# Fitting a minibinder to a bacterial PIN domain

The target was a bacterial PIN domain-containing protein. Its binding site was a largely hydrophobic patch of helices and loops, bordered by a strand carrying an arginine, and a 93-residue minibinder laid its β-sheet across it.

Target sequence: MPSSRLLLDTNVLLASLLSPDRLPKTTQTILTDPNHTILFSAVSLWEIAIKSSLRRPDFDFEPQDIYQLAQETGFTELPMESIHTFLLASLPWHHKDPFDRLLVAQAVTLPSRLLTTDAALVPYSPLVDCIAWES

Starting binder: MSVEEEMREIADYVRRRYLEAVRRGEEVAISKFTPRFYVAVSLADDPEGLVFQVVIISSNGRVRNGIGTVPNDYDLALEAILETIRRFIRELQ

Predicted structure:
């Protein structure tokens, strides 16, 4: 696969760091290939922070721990910038999750591919790569 | 710098980076700032050809976002991309 930048959605980020066997083998190979730049977004850390603050019993991640692990794994942080919101305002309403819509806007603006398990994001851009979980 | 000069600078930059990416077998993923515009260009394979996306954001925050398809011909895709860039910049003036 040629050199590329890949932005992970929040679920793919968490799986890649904590439960990589949940991802297809081809995806695992891509995520460990040094020719690719794997990006994670501050938007995903924000989503994680919100979910952590709700004290859900099935969600015991702290955003700072995910940030540290992503850095140690060699993933690169994509910060949130004003221009990401400009595109977001013009996106059609295919999907209601505000975190996912912002991740799409970031990917389209970079540009980079967006790796997601949510097929509802596909209509936003040819950059959206929808993958299935490994069973 | 005039809008026309910025348009030419953007078009020249996108053409050069596009041709370099295609020659190297790399993904087409191009961005460029000028004083009035931010331009992002991407290209993906499609079963029936090539799909491109052009996003232009002007300095006043106005946005154009377009997706187009062409036959599987990288030269046609480049010309469609450049025509889309010129059209968007004129609409954003």
């Amino acid at each position: 696969m040629p050199s590329s930048r890949l932005l992970l959605d929040t679920n793919v980020l968490l799986a890649s760091l904590l439960s990589p066997d949940r991802l297809p083998k081809t995806t695992q190979t891509i995520l460990t290939d040094p020719n690719h730049t794997i990006l994670f977004s501050a938007v995903s850390l924000w989503e994680i922070a919100i979910k952590s603050s709700l004290r859900r019993p099935d969600f015991d991640f702290e955003p700072q721990d995910i940030y540290q692990l992503a850095q140690e794994t060699g993933f690169t942080e994509l910060p949130m910038e004003s221009i990401h919101t400009f595109l977001l305002a013009s996106l059609p309403w295919h999907h209601k999750d505000p975190f996912d819509r912002l991740l799409v806007a970031q990917a389209v603006t970079l540009p980079s591919r967006l790796l997601t398990t949510d097929a509802a994001l596909v209509p936003y851009s040819p950059l959206v790569d929808c993958i299935a979980w490994e069973s | 710098m005039s809008v026309e000069e910025e348009m030419r600078e953007i078009a020249d930059y996108v053409r050069r980076r596009y041709l370099e990416a295609v020659r190297r077998g790399e993904e087409v993923a191009i961005s460029k700032f000028t004083p009035r515009f931010y331009v992002a260009v991407s290209l993906a394979d499609d079963p029936e050809g090539l799909v491109f996306q052009v996003v232009i954001i002007s300095s006043n925050g106005r946005v154009r976002n377009g997706i187009g398809t062409v036959p599987n011909d990288y030269d046609l895709a480049l010309e469609a991309i450049l025509e889309t860039i010129r059209r968007f910049i004129r609409e954003l003036q």

All structures and binding outcomes here came from a model, and none was measured. Substitutions always refer to the binder, and each variant was built on the running best, replacing it only by coming out ahead.

## 1. p.Glu27Thr + p.Ile57Leu

The binder's loop residue Glu27 lay against target Ser4 and formed a salt bridge with Arg113, while Ile57, on strand 3, met target Ile83 and Phe86. Predicted binding was greatly reduced. Leu57 kept both partners, but Thr27 only grazed Arg113. Either the lost charge pair or leucine's different shape could have been responsible.

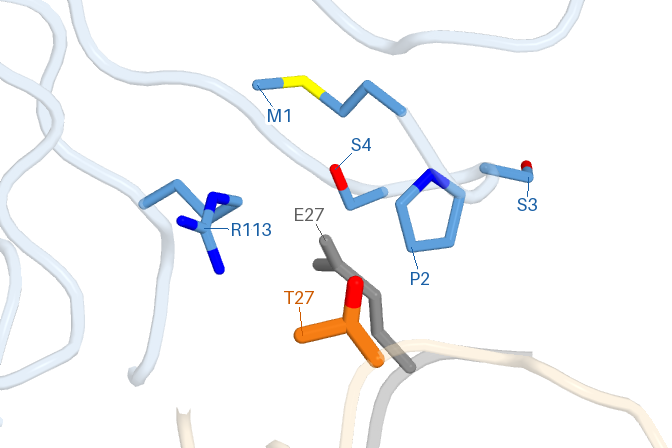
The p.Glu27Thr site, with the old side chain gray, the new one orange, and target residues including Ser4 and Arg113 blue. Here and below, any dashes link polar atoms that lie close in one sampled model; a bond that most other predictions lack is treated as absent in the text.

## 2. p.Ala40Lys + p.Ile57Val

Ala40, on binder strand 2, rested on target Thr109 and Pro111, and Ile57 on target Ile83 and Phe86. The variant came out far behind in the prediction, with no reliable placement on the target. A long, charged lysine may not have fitted alanine's space, though valine's effect was not separated.

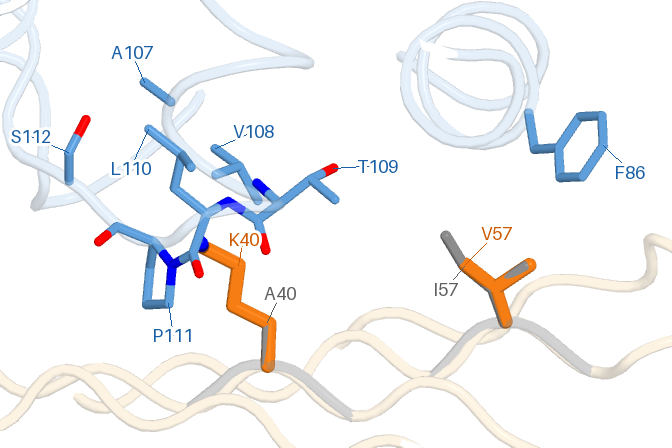
The p.Ala40Lys + p.Ile57Val variant overlaid on the earlier pose, near target Phe86, Thr109 and Pro111.

## 3. p.Val28Ile + p.Ala40Tyr

Binder loop residue Val28 had no lasting contact, whereas Ala40 touched target Thr109 and Pro111. The modelled interface deteriorated sharply. Ile28 stayed uninvolved. Tyr40 hydrogen-bonded to Thr109's backbone, but binder Tyr38 lost its own bond and packing there, suggesting that the new ring displaced its neighbor.

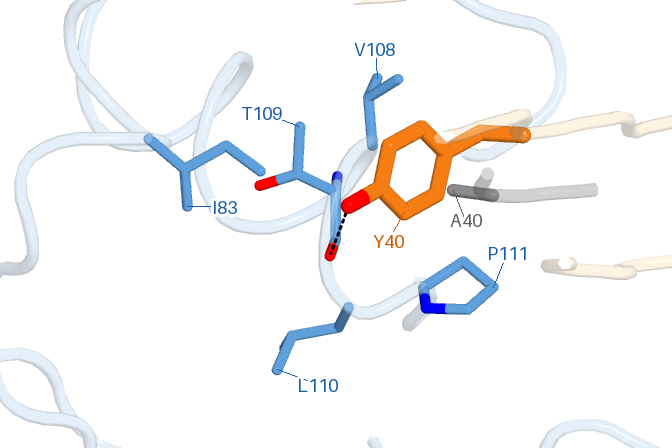
The p.Ala40Tyr site beside target Thr109 and Pro111.

## 4. p.Glu27Lys + p.Asn65Ile

Glu27 paired with target Arg113, and Asn65, on binder strand 4, leaned on target Leu87. By the model, this variant was much less likely to bind. Ile65 still met Leu87, but Lys27 held no stable contact, plausibly because Arg113 repelled its positive charge.

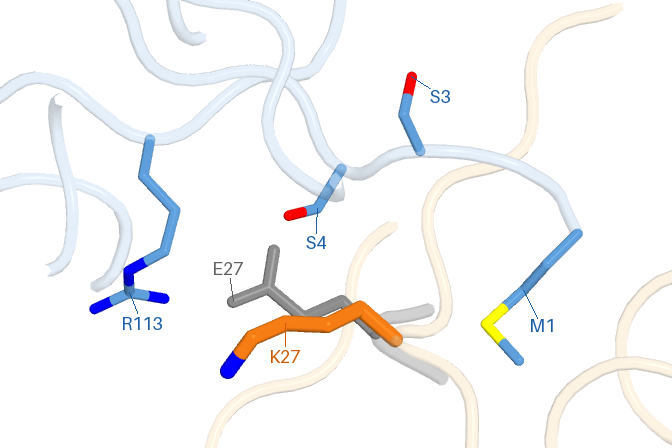
The p.Glu27Lys site with target Ser4 and Arg113.

## 5. p.Ala44Val

Ala44, on binder strand 2, sat against Pro126 in a target loop. Predicted binding improved, making this the running best. Val44 kept the same partner, and its larger, branched side chain probably covered the proline ring more fully.

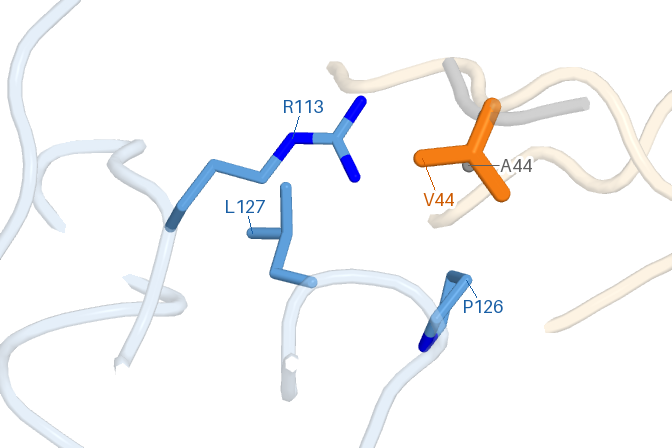
The p.Ala44Val site near target Arg113, Pro126 and Leu127.

## 6. p.Ala40Thr + p.Gly61Ala

Ala40 now rested on target Thr109, while Gly61, on binder strand 4, skimmed target Phe86. Predicted binding was essentially unchanged, so neither substitution was kept. Thr40 shifted to target Pro111 and Ala61 settled on Phe86, suggesting room for modest growth at both positions.

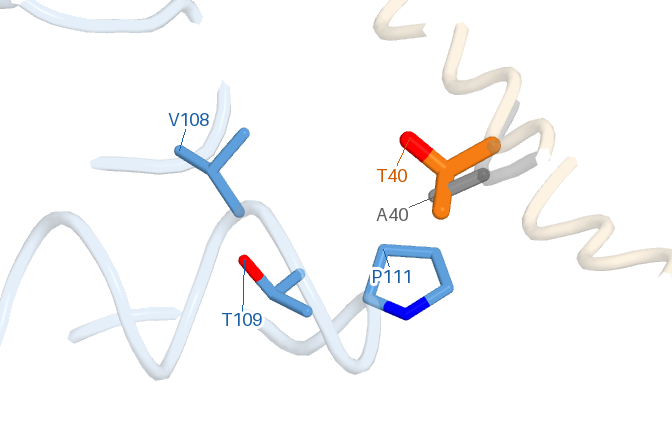
The p.Ala40Thr site with target Val108, Thr109 and Pro111.

## 7. p.Ser31Met + p.Ala40Gln

Ser31, on binder strand 1, brushed target Leu110 and Pro111, next to Ala40's contact with Thr109. The variant scored far below the running best, and the model could not place it with confidence. Either longer side chain may have crowded this stretch of the target.

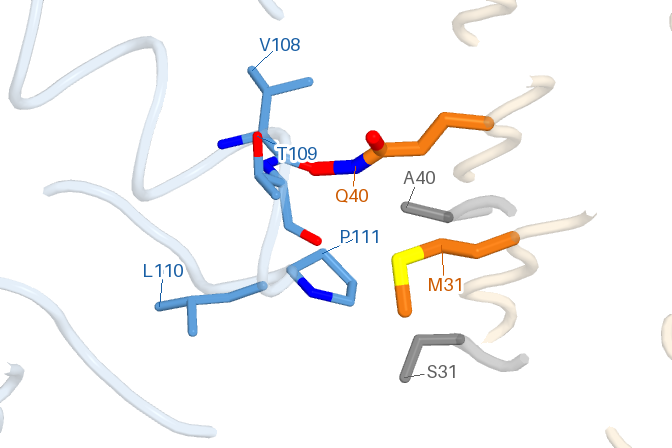
The p.Ser31Met + p.Ala40Gln sites along target Val108 to Pro111.

## 8. p.Glu27Asn + p.Ser42Tyr

Glu27 held its salt bridge to target Arg113, and Ser42, on binder strand 2, lay against target Pro111 and Leu127. Predicted binding fell steeply. Asn27 only skirted the target's N-terminus. Tyr42 kept serine's partners and reached Arg113, but binder Ala40 left Thr109, so the ring may have wedged the surfaces apart. The loop change could also have contributed.

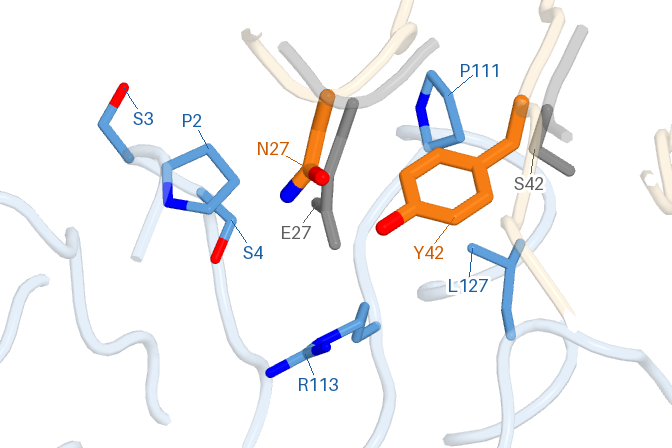
The p.Glu27Asn + p.Ser42Tyr sites with target Ser4, Pro111, Arg113 and Leu127.

## 9. p.Ser31Met + p.Gln53Tyr

Ser31 lightly touched target Leu110 and Pro111. Gln53, on binder strand 3, contacted target Val108 and Pro126 and hydrogen-bonded to Ser125. The pair came out far behind in the prediction. No trustworthy pose emerged, so crowding was only a possible cause, and Met31 had also been present in variant 7.

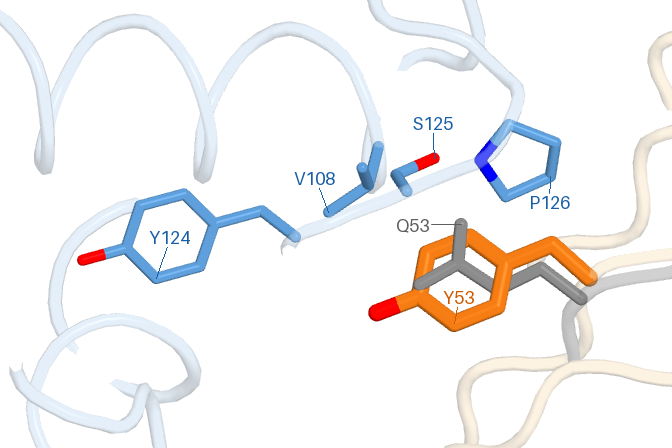
The p.Gln53Tyr site near target Val108, Ser125 and Pro126.

## 10. p.Asp46Lys + p.Asn65Asp

Asp46, on binder strand 2, had no regular partner, while Asn65 touched target Leu87. The model rated this variant more likely to bind, and it became the running best. Lys46 reached target Pro126, Asp65 stayed on Leu87, and binder Val44 gained target Arg113. Lysine's hydrocarbon stem may have helped cover the proline, but neither substitution was tested alone.

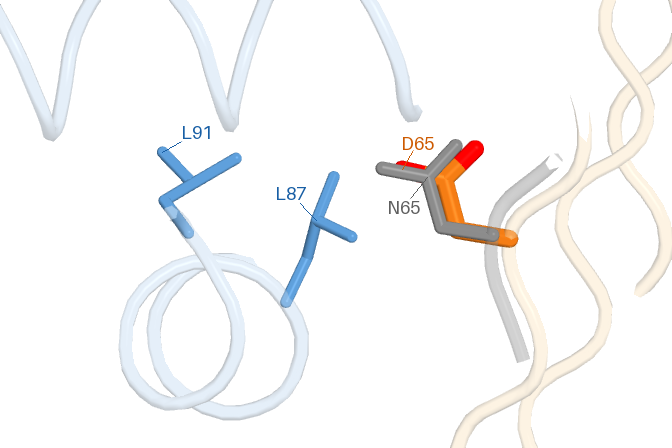
The p.Asn65Asp site beside target Leu87 and Leu91.

## 11. p.Phe33Arg + p.Asp65Asn

Phe33, on binder strand 1, pressed against target Ile83, and Asp65 against target Leu87. Predicted binding improved, and both substitutions were carried forward. Arg33 only brushed Ile83, while the restored Asn65 kept Leu87. Binder Val55 and Val63 also engaged Leu87, and Val55 reached target Val108. Removing a charge beside leucine may have let the sheet settle, though Arg33's share was unresolved.

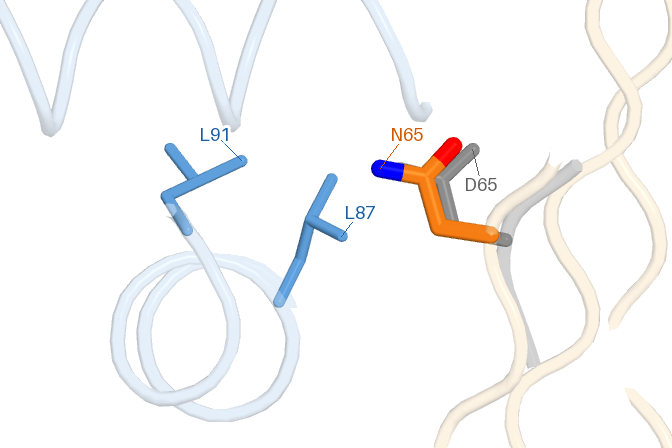
The p.Asp65Asn site with target Leu87 and Leu91.

## 12. p.Pro35Arg

Pro35 sat in a binder loop without a consistent target contact. Predicted binding was about the same, and proline stayed. Arg35 found no partner either, which probably explained the indifference.

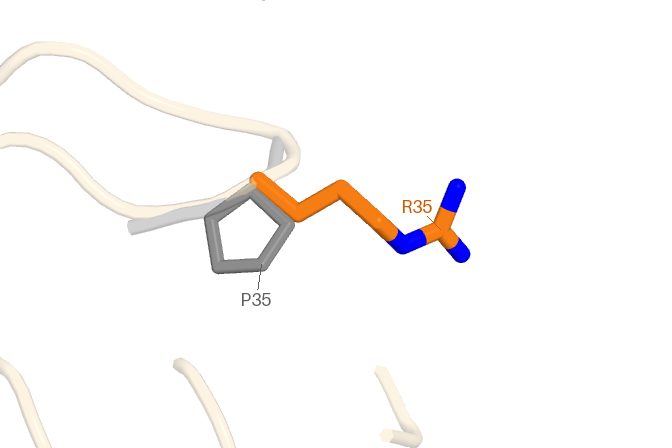
The p.Pro35Arg site, with no target residue near enough to draw.

## 13. p.Lys46Gln + p.Gly61Leu

Lys46 lay on target Pro126, and Gly61 just reached target Phe86. This variant scored below the running best. Gln46 largely withdrew from the proline, and although Leu61 met Phe86, binder Val55 lost target Leu87 and Val108. Thinner proline coverage or a sheet lifted by leucine could have accounted for the drop.

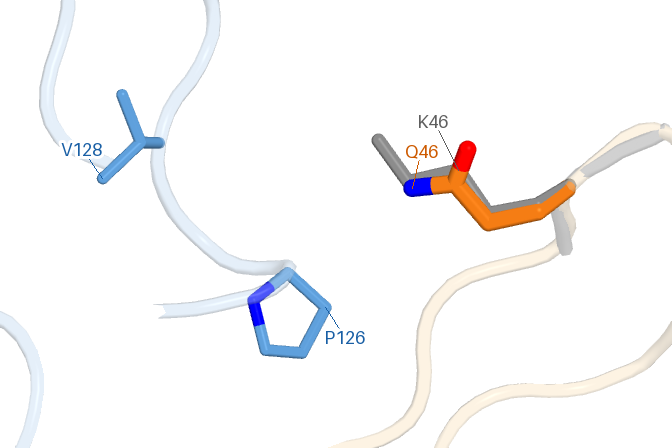
The p.Lys46Gln site near target Pro126 and Val128.

## 14. p.Gln53Met + p.Ile67Val

Gln53 hydrogen-bonded to target Ser125 and shared target Pro126 with Ile67, on binder strand 4. The modelled interface deteriorated. Both replacements kept their packing partners, but Met53 lost the hydrogen bond. That loss, or the smaller valine, apparently outweighed a new bond from binder Asn65 to target Ser90.

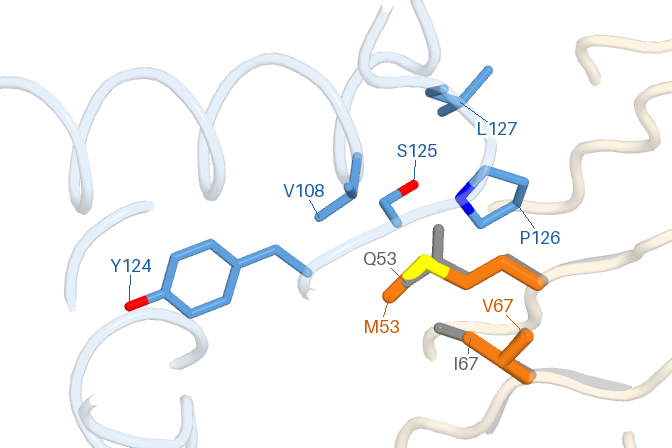
The p.Gln53Met + p.Ile67Val sites with target Val108, Ser125 and Pro126.

## 15. p.Ala40Ser + p.Val55Ala

Ala40 touched target Thr109, while Val55, on binder strand 3, spanned target Leu87 and Val108. The variant came out roughly level in the prediction and was not kept. Ser40 added a hydrogen bond to Val108's backbone, perhaps offsetting Ala55's much lighter contact.

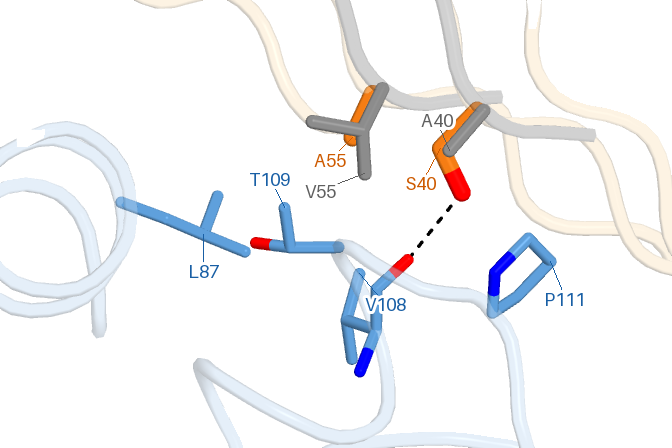
The p.Ala40Ser + p.Val55Ala sites near target Leu87, Val108 and Thr109.

## 16. p.Glu5Arg + p.Glu27Ser

Glu5, in the binder's first helix, had no stable target partner, whereas Glu27 paired with target Arg113. Predicted binding was effectively unchanged, and the running best stood. Arg5 remained uninvolved. Ser27 lay against target Ser4 and hydrogen-bonded to Ser3's backbone, which may have compensated for the missing salt bridge.

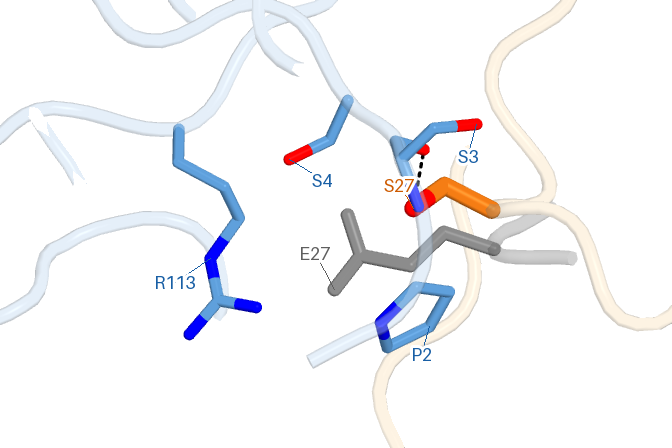
The p.Glu27Ser site with target Ser3, Ser4 and Arg113.

## The overall best design

Variant 11 was the overall best, far ahead of the start in the prediction. Its net changes were p.Phe33Arg + p.Ala44Val + p.Asp46Lys, and its interface was confidently modelled.

Final binder: MSVEEEMREIADYVRRRYLEAVRRGEEVAISKRTPRFYVAVSLVDKPEGLVFQVVIISSNGRVRNGIGTVPNDYDLALEAILETIRRFIRELQ

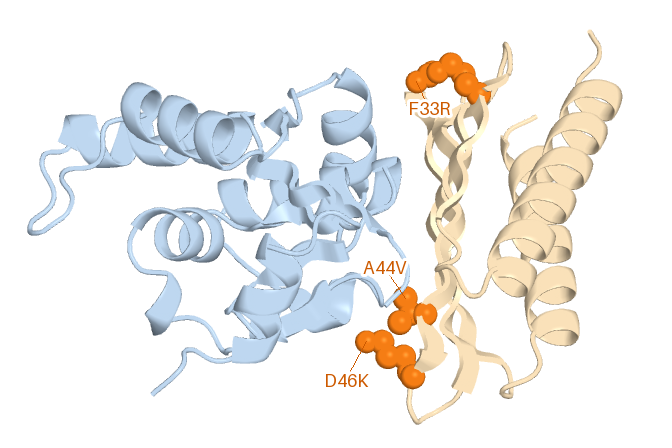
The final complex, with the target pale blue, the binder pale orange, and side chains that differ from the start as orange spheres.

## What this target wants from a binder

The predictions favored hydrocarbon around target Pro126, supplied by binder Val44, Val51, Ile67 and the stem of Lys46. Only valine's advantage over alanine at position 44 was shown in isolation. Binder Val55, Ile57 and Val63 covered target Phe86 and Leu87 alongside a neutral Asn65. The favored design also kept hydrogen bonds from Tyr38 to the target's Thr109 backbone and from Gln53 to target Ser125. At binder position 27, glutamate paired with target Arg113, although a backbone-bonding serine appeared to serve as well.

Binder position 40 was best kept small, as alanine, serine or threonine. The predictions argued against lysine, glutamine or tyrosine there, against bulk at positions 31, 42 and 53, and against threonine, asparagine or lysine at 27. Each of those warnings came from paired substitutions, so the blame on any single residue remained an inference.